A minibinder against a ketopantoate reductase C-terminal domain-containing protein

The surface covered by this 70-residue minibinder lay on a bacterial ketopantoate reductase C-terminal domain-containing protein. It took in an exposed strand near the start of the target chain, a neighbouring helix with a largely nonpolar face, and nearby helices and loops. The structures and binding effects described here, however plausible, were computed and not measured.

Target sequence: MSSTNWLGPFEPRNTPIPVVREAAELIIAGGLKAEALEDARPAQWSKLIFNSSVNGVSALTGLPHSPHFAAEEKLSDLGHVLHELIEEGKKVAAAVGIKLHEDPWEMNKIGAMTNHPPSMLYDIRHQLPTEVEFLSGAIAREAQRVGASAPLHSAVYRLIKGKEAAWNFRDENQPVAAHG

Starting binder sequence: MSERVRRLARSGRLDAALADPSVRREFLDIIEDLVRRGIILLNSSSPYYSDGLAQFRGEVEEVARRHAAQ

Computed backbone of the complex, before any changes:
């Protein structure tokens, strides 16, 4: 099932909208789905909130994007965490002045049916630097810039940084043959 | 170079032509260059990719495979 590509202008360069539209039309001619947005920020924030919440919880728990993240009748412990992270992200987006393009909670419910491992889970499993700086870290920084509160995303950011730092302390925490 | 891709797009044959690796590379180069140079933003509705270029490349390869199989 193919997804829709969203294209937008790069604001610092003041990219003319016809340039964005031409690129989208070329992608469509190539047999893919694409949409030229005059303002990409609503879609970017929807995806940022979704990805930050799902990747963070997945990396911390070791679980892929699974039904635990969005339990329907009674939210599981992880479903509660995902819901609160997403709601916090929505509040930050609102404080920034963004009306979201898609509901990240709905995106979470769809993705939870897949059991797909997010990229940050792969990074953690392989001891590769994560992109948490540009996920929950970005949400926390934007909240600070506009005077909003993002304590849950800040905690996720710091916990993932802690997991990365822990790679250097393995021997100290698990001494080999400490007792005979 | 990119003229071939634009000709194929205008004639409605670009999607089928992506089965040809050289056409596919030229097509990818156009879009990826715009993104890497910071001219456009590219993202995806897919919940599985944080990197819009990675999703885009995967979709292009899928189109190419579909046409090569016919």
């Amino acid at each position: 099932m193919s997804s829709t590509n969203w294209l937008g202008p790069f604001e610092p360069r003041n990219t003319p909208i016809p340039v964005v539209r031409e690129a989208a039309e070329l992608i469509i001619a190539g047999g893919l789905k694409a949409e030229a947005l005059e303002d990409a920020r609503p879609a970017q924030w929807s995806k940022l909130i979704f990805n930050s919440s799902v990747n963070g919880v997945s990396a911390l728990t070791g679980l892929p994007h699974s039904p635990h993240f969005a339990a329907e009748e009674k939210l599981s412990d992880l479903g509660h965490v995902l819901h609160e992270l997403i709601e916090e992200g929505k509040k930050v987006a609102a404080a920034v002045g963004i009306k979201l393009h898609e509901d990240p909670w709905e995106m979470n419910k769809i993705g939870a049916m897949t059991n797909h491992p997010p990229s940050m889970l792969y990074d953690i499993r392989h001891q590769l630097p994560t992109e948490v700086e540009f996920l929950s870290g970005a949400i926390a920084r934007e909240a600070q810039r506009v005077g909003a509160s993002a304590p849950l995303h800040s905690a996720v950011y710091r916990l993932i940084k802690g997991k990365e730092a822990a790679w250097n302390f393995r021997d100290e925490n698990q001494p080999v043959a400490a007792h005979g | 170079m990119s003229e071939r891709v634009r000709r194929l797009a205008r004639s409605g044959r670009l999607d089928a032509a992506l089965a040809d690796p050289s056409v596919r590379r030229e097509f990818l180069d156009i879009i990826e260059d715009l993104v890497r140079r910071g001219i456009i933003l590219l993202n995806s509705s897919s919940p599985y990719y944080s990197d819009g270029l990675a999703q885009f490349r995967g979709e292009v390869e899928e189109v190419a495979r579909r046409h090569a199989a016919q």

Each design introduced mutations into the best binder so far, called the parent, and was compared with it. Mutations always refer to the binder.

1. Here L14G+L42A lowered predicted binding. Binder L14, in the second helix, had rested against target A29 and G30, which glycine scarcely reached. In the binder's strand, A42 traded leucine's contacts with target N5 and L7 for target W6, A43 and Q44, adding backbone hydrogen bonds as the pose shifted. Lost nonpolar contact may have been the cost, though either mutation could have been responsible.

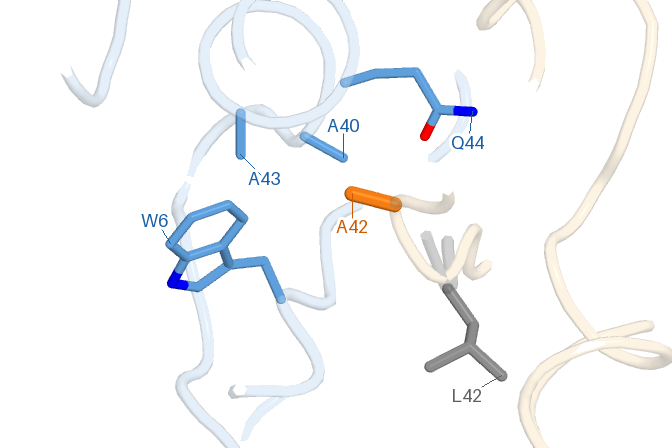
L42A near target W6, A43 and Q44, with the old binder laid onto the new pose; the old side chain is gray, the new one orange and target residues blue. The close-ups each come from a single predicted structure, whose polar contacts are dashed; the description keeps to bonds found in a majority of the models.

2. With G38Q+L42N, binding held steady, per the model. In the loop before the binder's strand, Q38 took over the backbone hydrogen bonds that binder I39 had made to target F10 and T15. Binder N42 left target N5 and L7, touching target Q44 and pairing with the backbone of target W6. The strand seemed to rearrange its contacts without net gain.

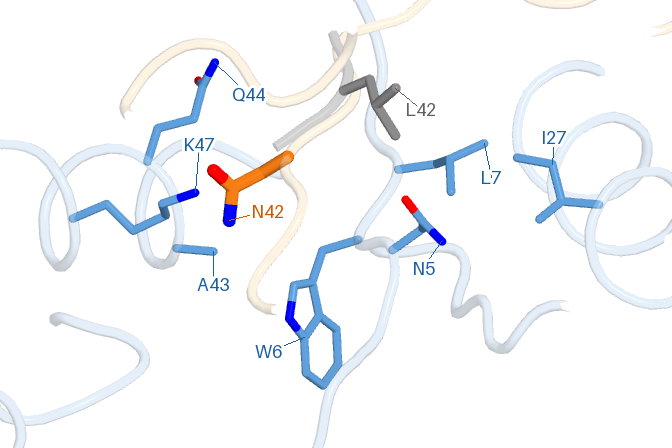
L42N with target N5, W6, L7 and Q44.

3. All told, the F27N+R37K variant was predicted to bind far more weakly, and no reliable placement emerged. In the parent's third helix, F27 had covered target L26, I27 and G30, while R37 had a backbone hydrogen bond with target R13. Lysine kept the positive charge, whereas asparagine replaced a large nonpolar ring with a small polar group. That made F27N the likelier cause, though it was not tested alone.

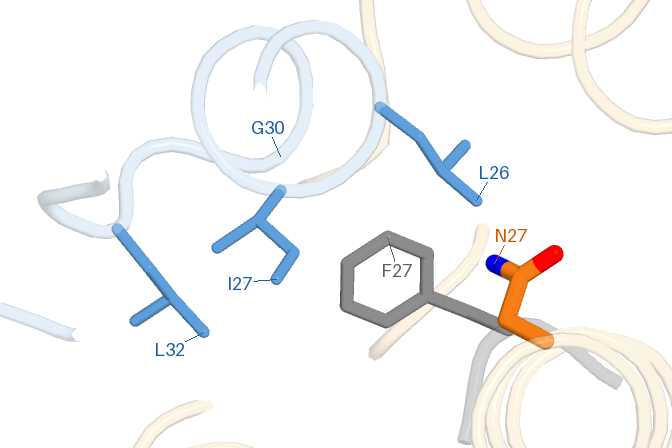
F27N with target L26, I27, G30 and L32.

4. Here D15E+P47A kept predicted binding steady. Binder E15, in the second helix, retained the backbone hydrogen bond to target A29, which needs no particular side chain, and extended its contact from target G30 to G31. In the loop after the binder's strand, A47 only grazed target F50, where proline had rested. Binder Y48 picked up that contact, perhaps compensating.

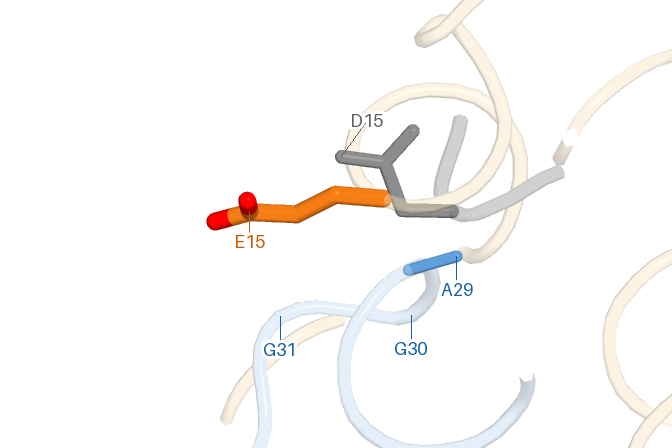
D15E with target A29, G30 and G31.

5. After L41N+S46N, modelled binding stayed about level. Binder N41 kept the strand's backbone pairing with target G8 and its contact with target F10, exchanging target P9 for A40. Binder N46, in the following loop, gained a backbone hydrogen bond with target K47. Position 41 thus seemed able to accept a polar side chain with the pairing intact.

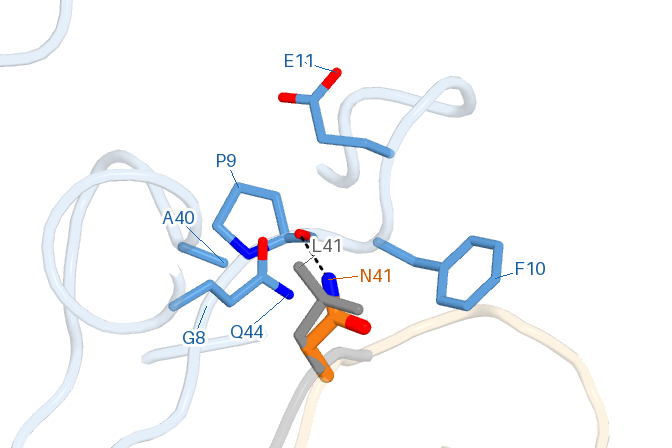
L41N with target G8, P9, F10 and A40.

6. All told, the N43V variant bound more strongly in the prediction and became the parent. Binder N43 had paired with the backbone of target W6 and hydrogen-bonded to target K47. Valine kept the pairing and replaced the polar bond with close contact against both residues. Branched at its beta carbon, valine favors strands, and it probably suited the tryptophan ring and the hydrocarbon stem of lysine. As the sole mutation, it could take the credit.

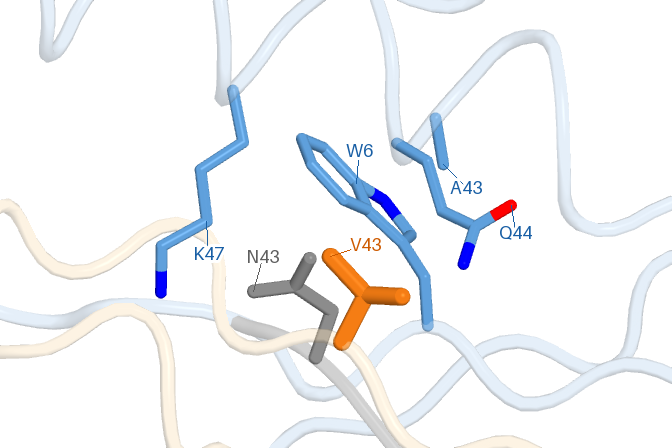
N43V with target W6, A43, Q44 and K47.

7. Here I39G+P47S left expected binding about the same. Binder G39 lost isoleucine's contact with target R13 but retained the backbone hydrogen bonds to target F10 and T15. Binder S47 gave up target F50 for a backbone hydrogen bond with target N51. Loop position 39 appeared to contribute mainly through its main chain.

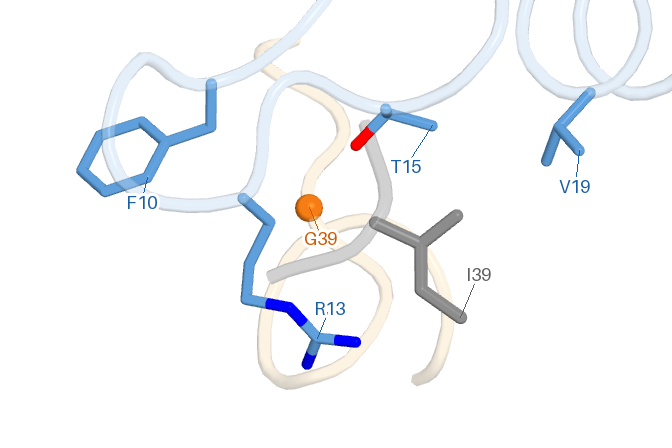
I39G with target F10, R13 and T15.

8. With L14F+I40Y, binding dropped sharply, per the model, which could not settle on a complex. Binder L14 had lain against target A29 and G30, and binder I40, in the strand, against target L7 and V20. Both mutations put aromatic rings where aliphatic side chains had fitted. Crowding was plausible at either site, and tyrosine also brought a hydroxyl into nonpolar surroundings.

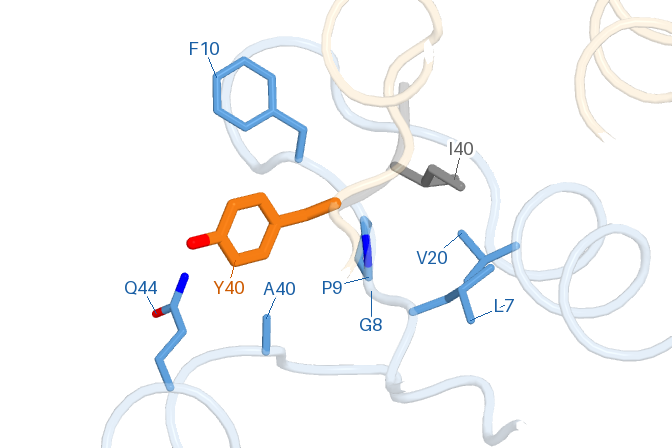
I40Y with target L7, F10 and V20.

9. All told, the R6Q variant was predicted to bind far more weakly and had no dependable docking position. Binder R6, in the first helix, had formed a salt bridge with target E22. Glutamine is shorter and uncharged, so it could not preserve that pairing. The lost attraction was a reasonable explanation, although arginine may also have supported the binder's own fold.

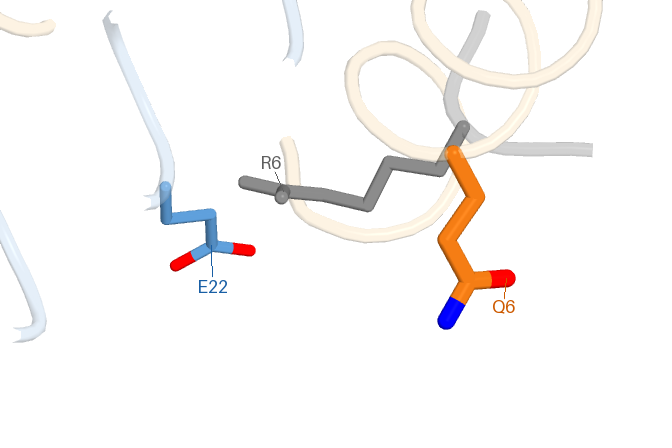
R6Q near target E22, with the variant laid onto the earlier pose.

10. Here P47T+E59I kept computed binding steady. Binder T47 only brushed target F50 and N51. In the fourth helix, I59 lost glutamate's hydrogen bonds to target S3 and N5 but still touched target S3 and L32. New hydrogen bonds elsewhere, including binder S44 to target N5, may have offset the loss.

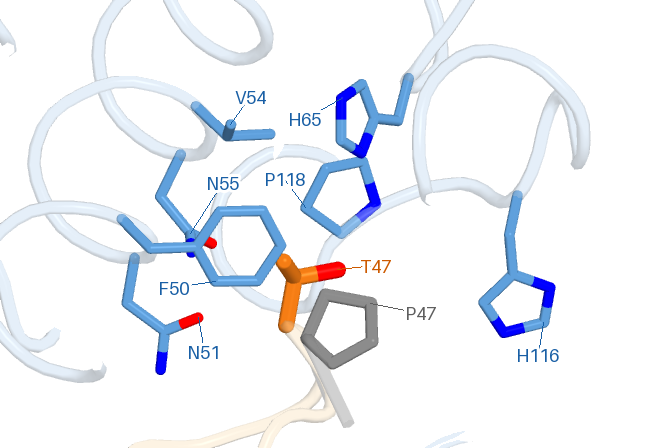
P47T with target F50, N51 and H116.

11. After L14V+S46Q, modelled binding fell steeply. The shorter binder V14 reached target A29 but no longer G30, and neighbouring binder D15 lost its hold on both. Binder Q46 lost the backbone hydrogen bond with target K47 and merely skimmed target S3. Every replacement of L14 had now accompanied a predicted decline, suggesting a close fit for leucine, though each came with a second mutation.

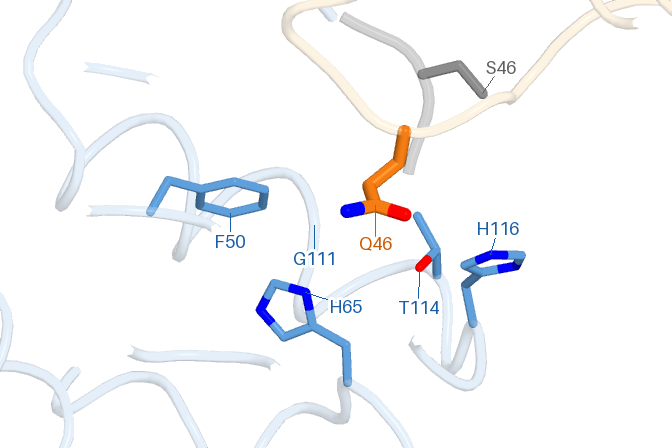
S46Q near target F50, T114 and H116, with the old binder laid onto the new pose.

12. All told, the G38F+F56Y variant bound more weakly in the model. Binder F38 exchanged glycine's backbone hydrogen bond with target R13 for one with T15, and leaned on target P16 and V19. Binder Y56, in the fourth helix, kept phenylalanine's contacts with target I27 and L32. Meanwhile, binder I39 lost its pairing with target F10, and binder V5 and I30 left target L26. Since glutamine had been tolerated at 38, the ring there may have disturbed the loop, but the new hydroxyl at 56 could also have been costly.

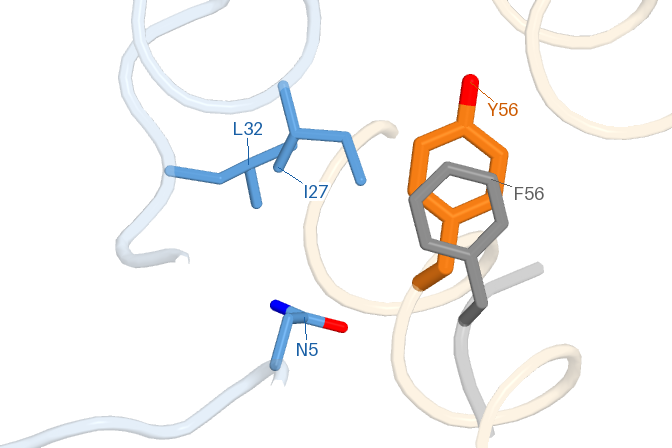
F56Y with target N5, I27 and L32.

13. Here A9F greatly lowered predicted binding, leaving no trustworthy model of the complex. Binder A9, in the first helix, had made only light contact with target L26 and A29. Light contact need not mean spare room: phenylalanine probably collided with the target helix or disrupted the binder's own helical packing.

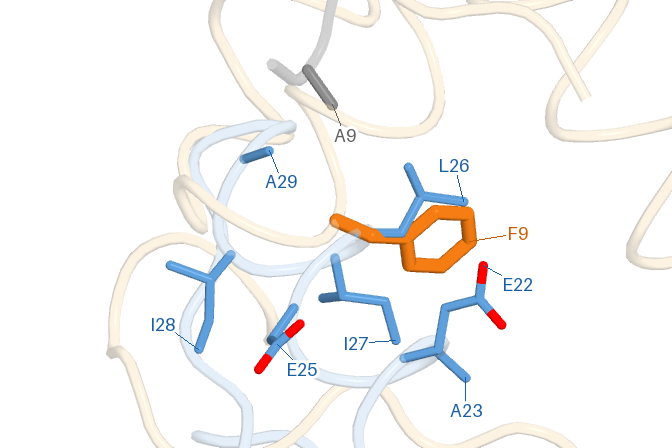
A9F near target L26 and A29, with the variant laid onto the earlier pose.

14. With L41V+Y48Q, binding rose, per the model, and this design became the parent. Binder V41 retained the pairing with target G8 and contacts with target F10 and A40, adding target Q44. In the binder's loop, Q48 stayed against target H116 and gained a backbone hydrogen bond with it. A strand-favoring valine and a better-seated loop were both plausible contributors, and their effects could not be separated.

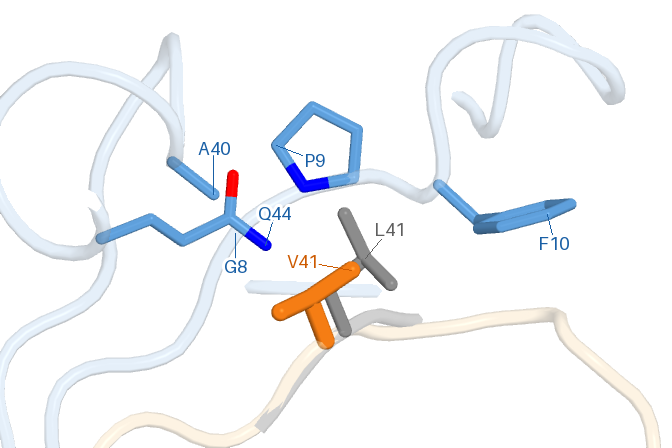
L41V with target G8, F10, A40 and Q44.

15. All told, the S44N+Q55W variant was predicted to bind about as well as the parent. At the end of the binder's strand, N44 kept the backbone hydrogen bond with target K47 and added hydrogen bonds to target S3 and N5. In the fourth helix, W55 swapped a hydrogen bond to the backbone of target T4 for one to target S3. The additions may have been balanced by losses, including binder L42's contact with target L7.

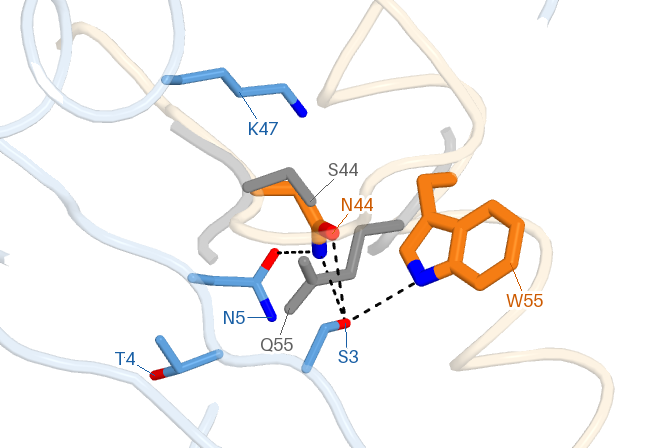
S44N+Q55W with target S3, T4, N5 and K47.

16. Here Q48P sharply lowered expected binding, and the binder could not be placed with any certainty. Binder Q48 had touched target H116 and shared a backbone hydrogen bond with it. Proline lacks a backbone NH and restricts the chain's shape. Directly after binder P47, it may have forced a loop conformation that tyrosine and glutamine had both avoided.

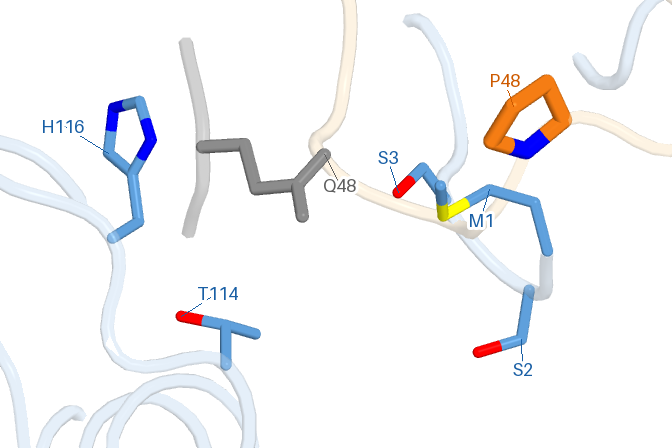
Q48P near target T114 and H116, with the variant laid onto the earlier pose.

The best binder overall was design 14, carrying L41V+N43V+Y48Q. It was predicted to bind far better than the starting binder, and its interface was modelled with confidence.

Final binder sequence: MSERVRRLARSGRLDAALADPSVRREFLDIIEDLVRRGIIVLVSSSPQYSDGLAQFRGEVEEVARRHAAQ

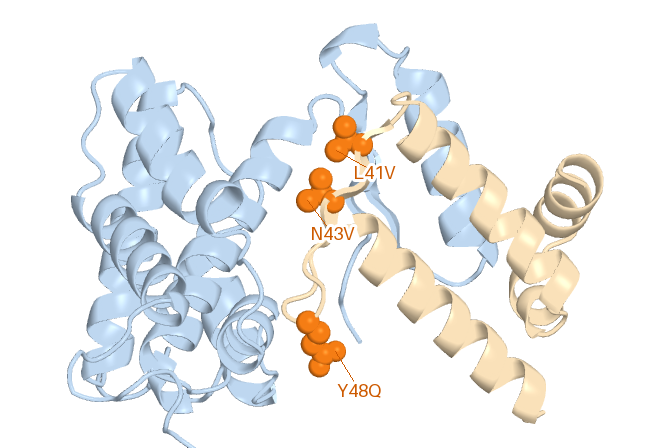
The final complex, with the target pale blue, the binder pale orange and side chains that differ from the start as orange spheres.

Taken together, the predictions favored a binder whose backbone paired with target T4, W6, G8 and F10 through positions 45, 43, 41 and 39. Valine at binder 43, against target W6 and K47, had the clearest support. Valine at 41 and glutamine at 48, the latter beside target H116, were favored as a pair.

The predictions also favored keeping nonpolar side chains against the target's helix and adjoining loop: binder L14 at target A29 and G30, F27 at target L26 and I27, I40 at target V20, and F56 at target I27 and L32. That evidence came from paired mutations. Single mutations supported a small residue at binder 9 and arginine at 6, although the salt bridge to target E22 was not among the final model's contacts.

Binder positions 15, 39, 44, 47, 55 and 59 tolerated the replacements tried. The models argued most directly against bulk at 9, losing the charge at 6 and proline at 48, and more tentatively against resizing L14, a small polar residue at 27 and aromatic rings at 38 or 40.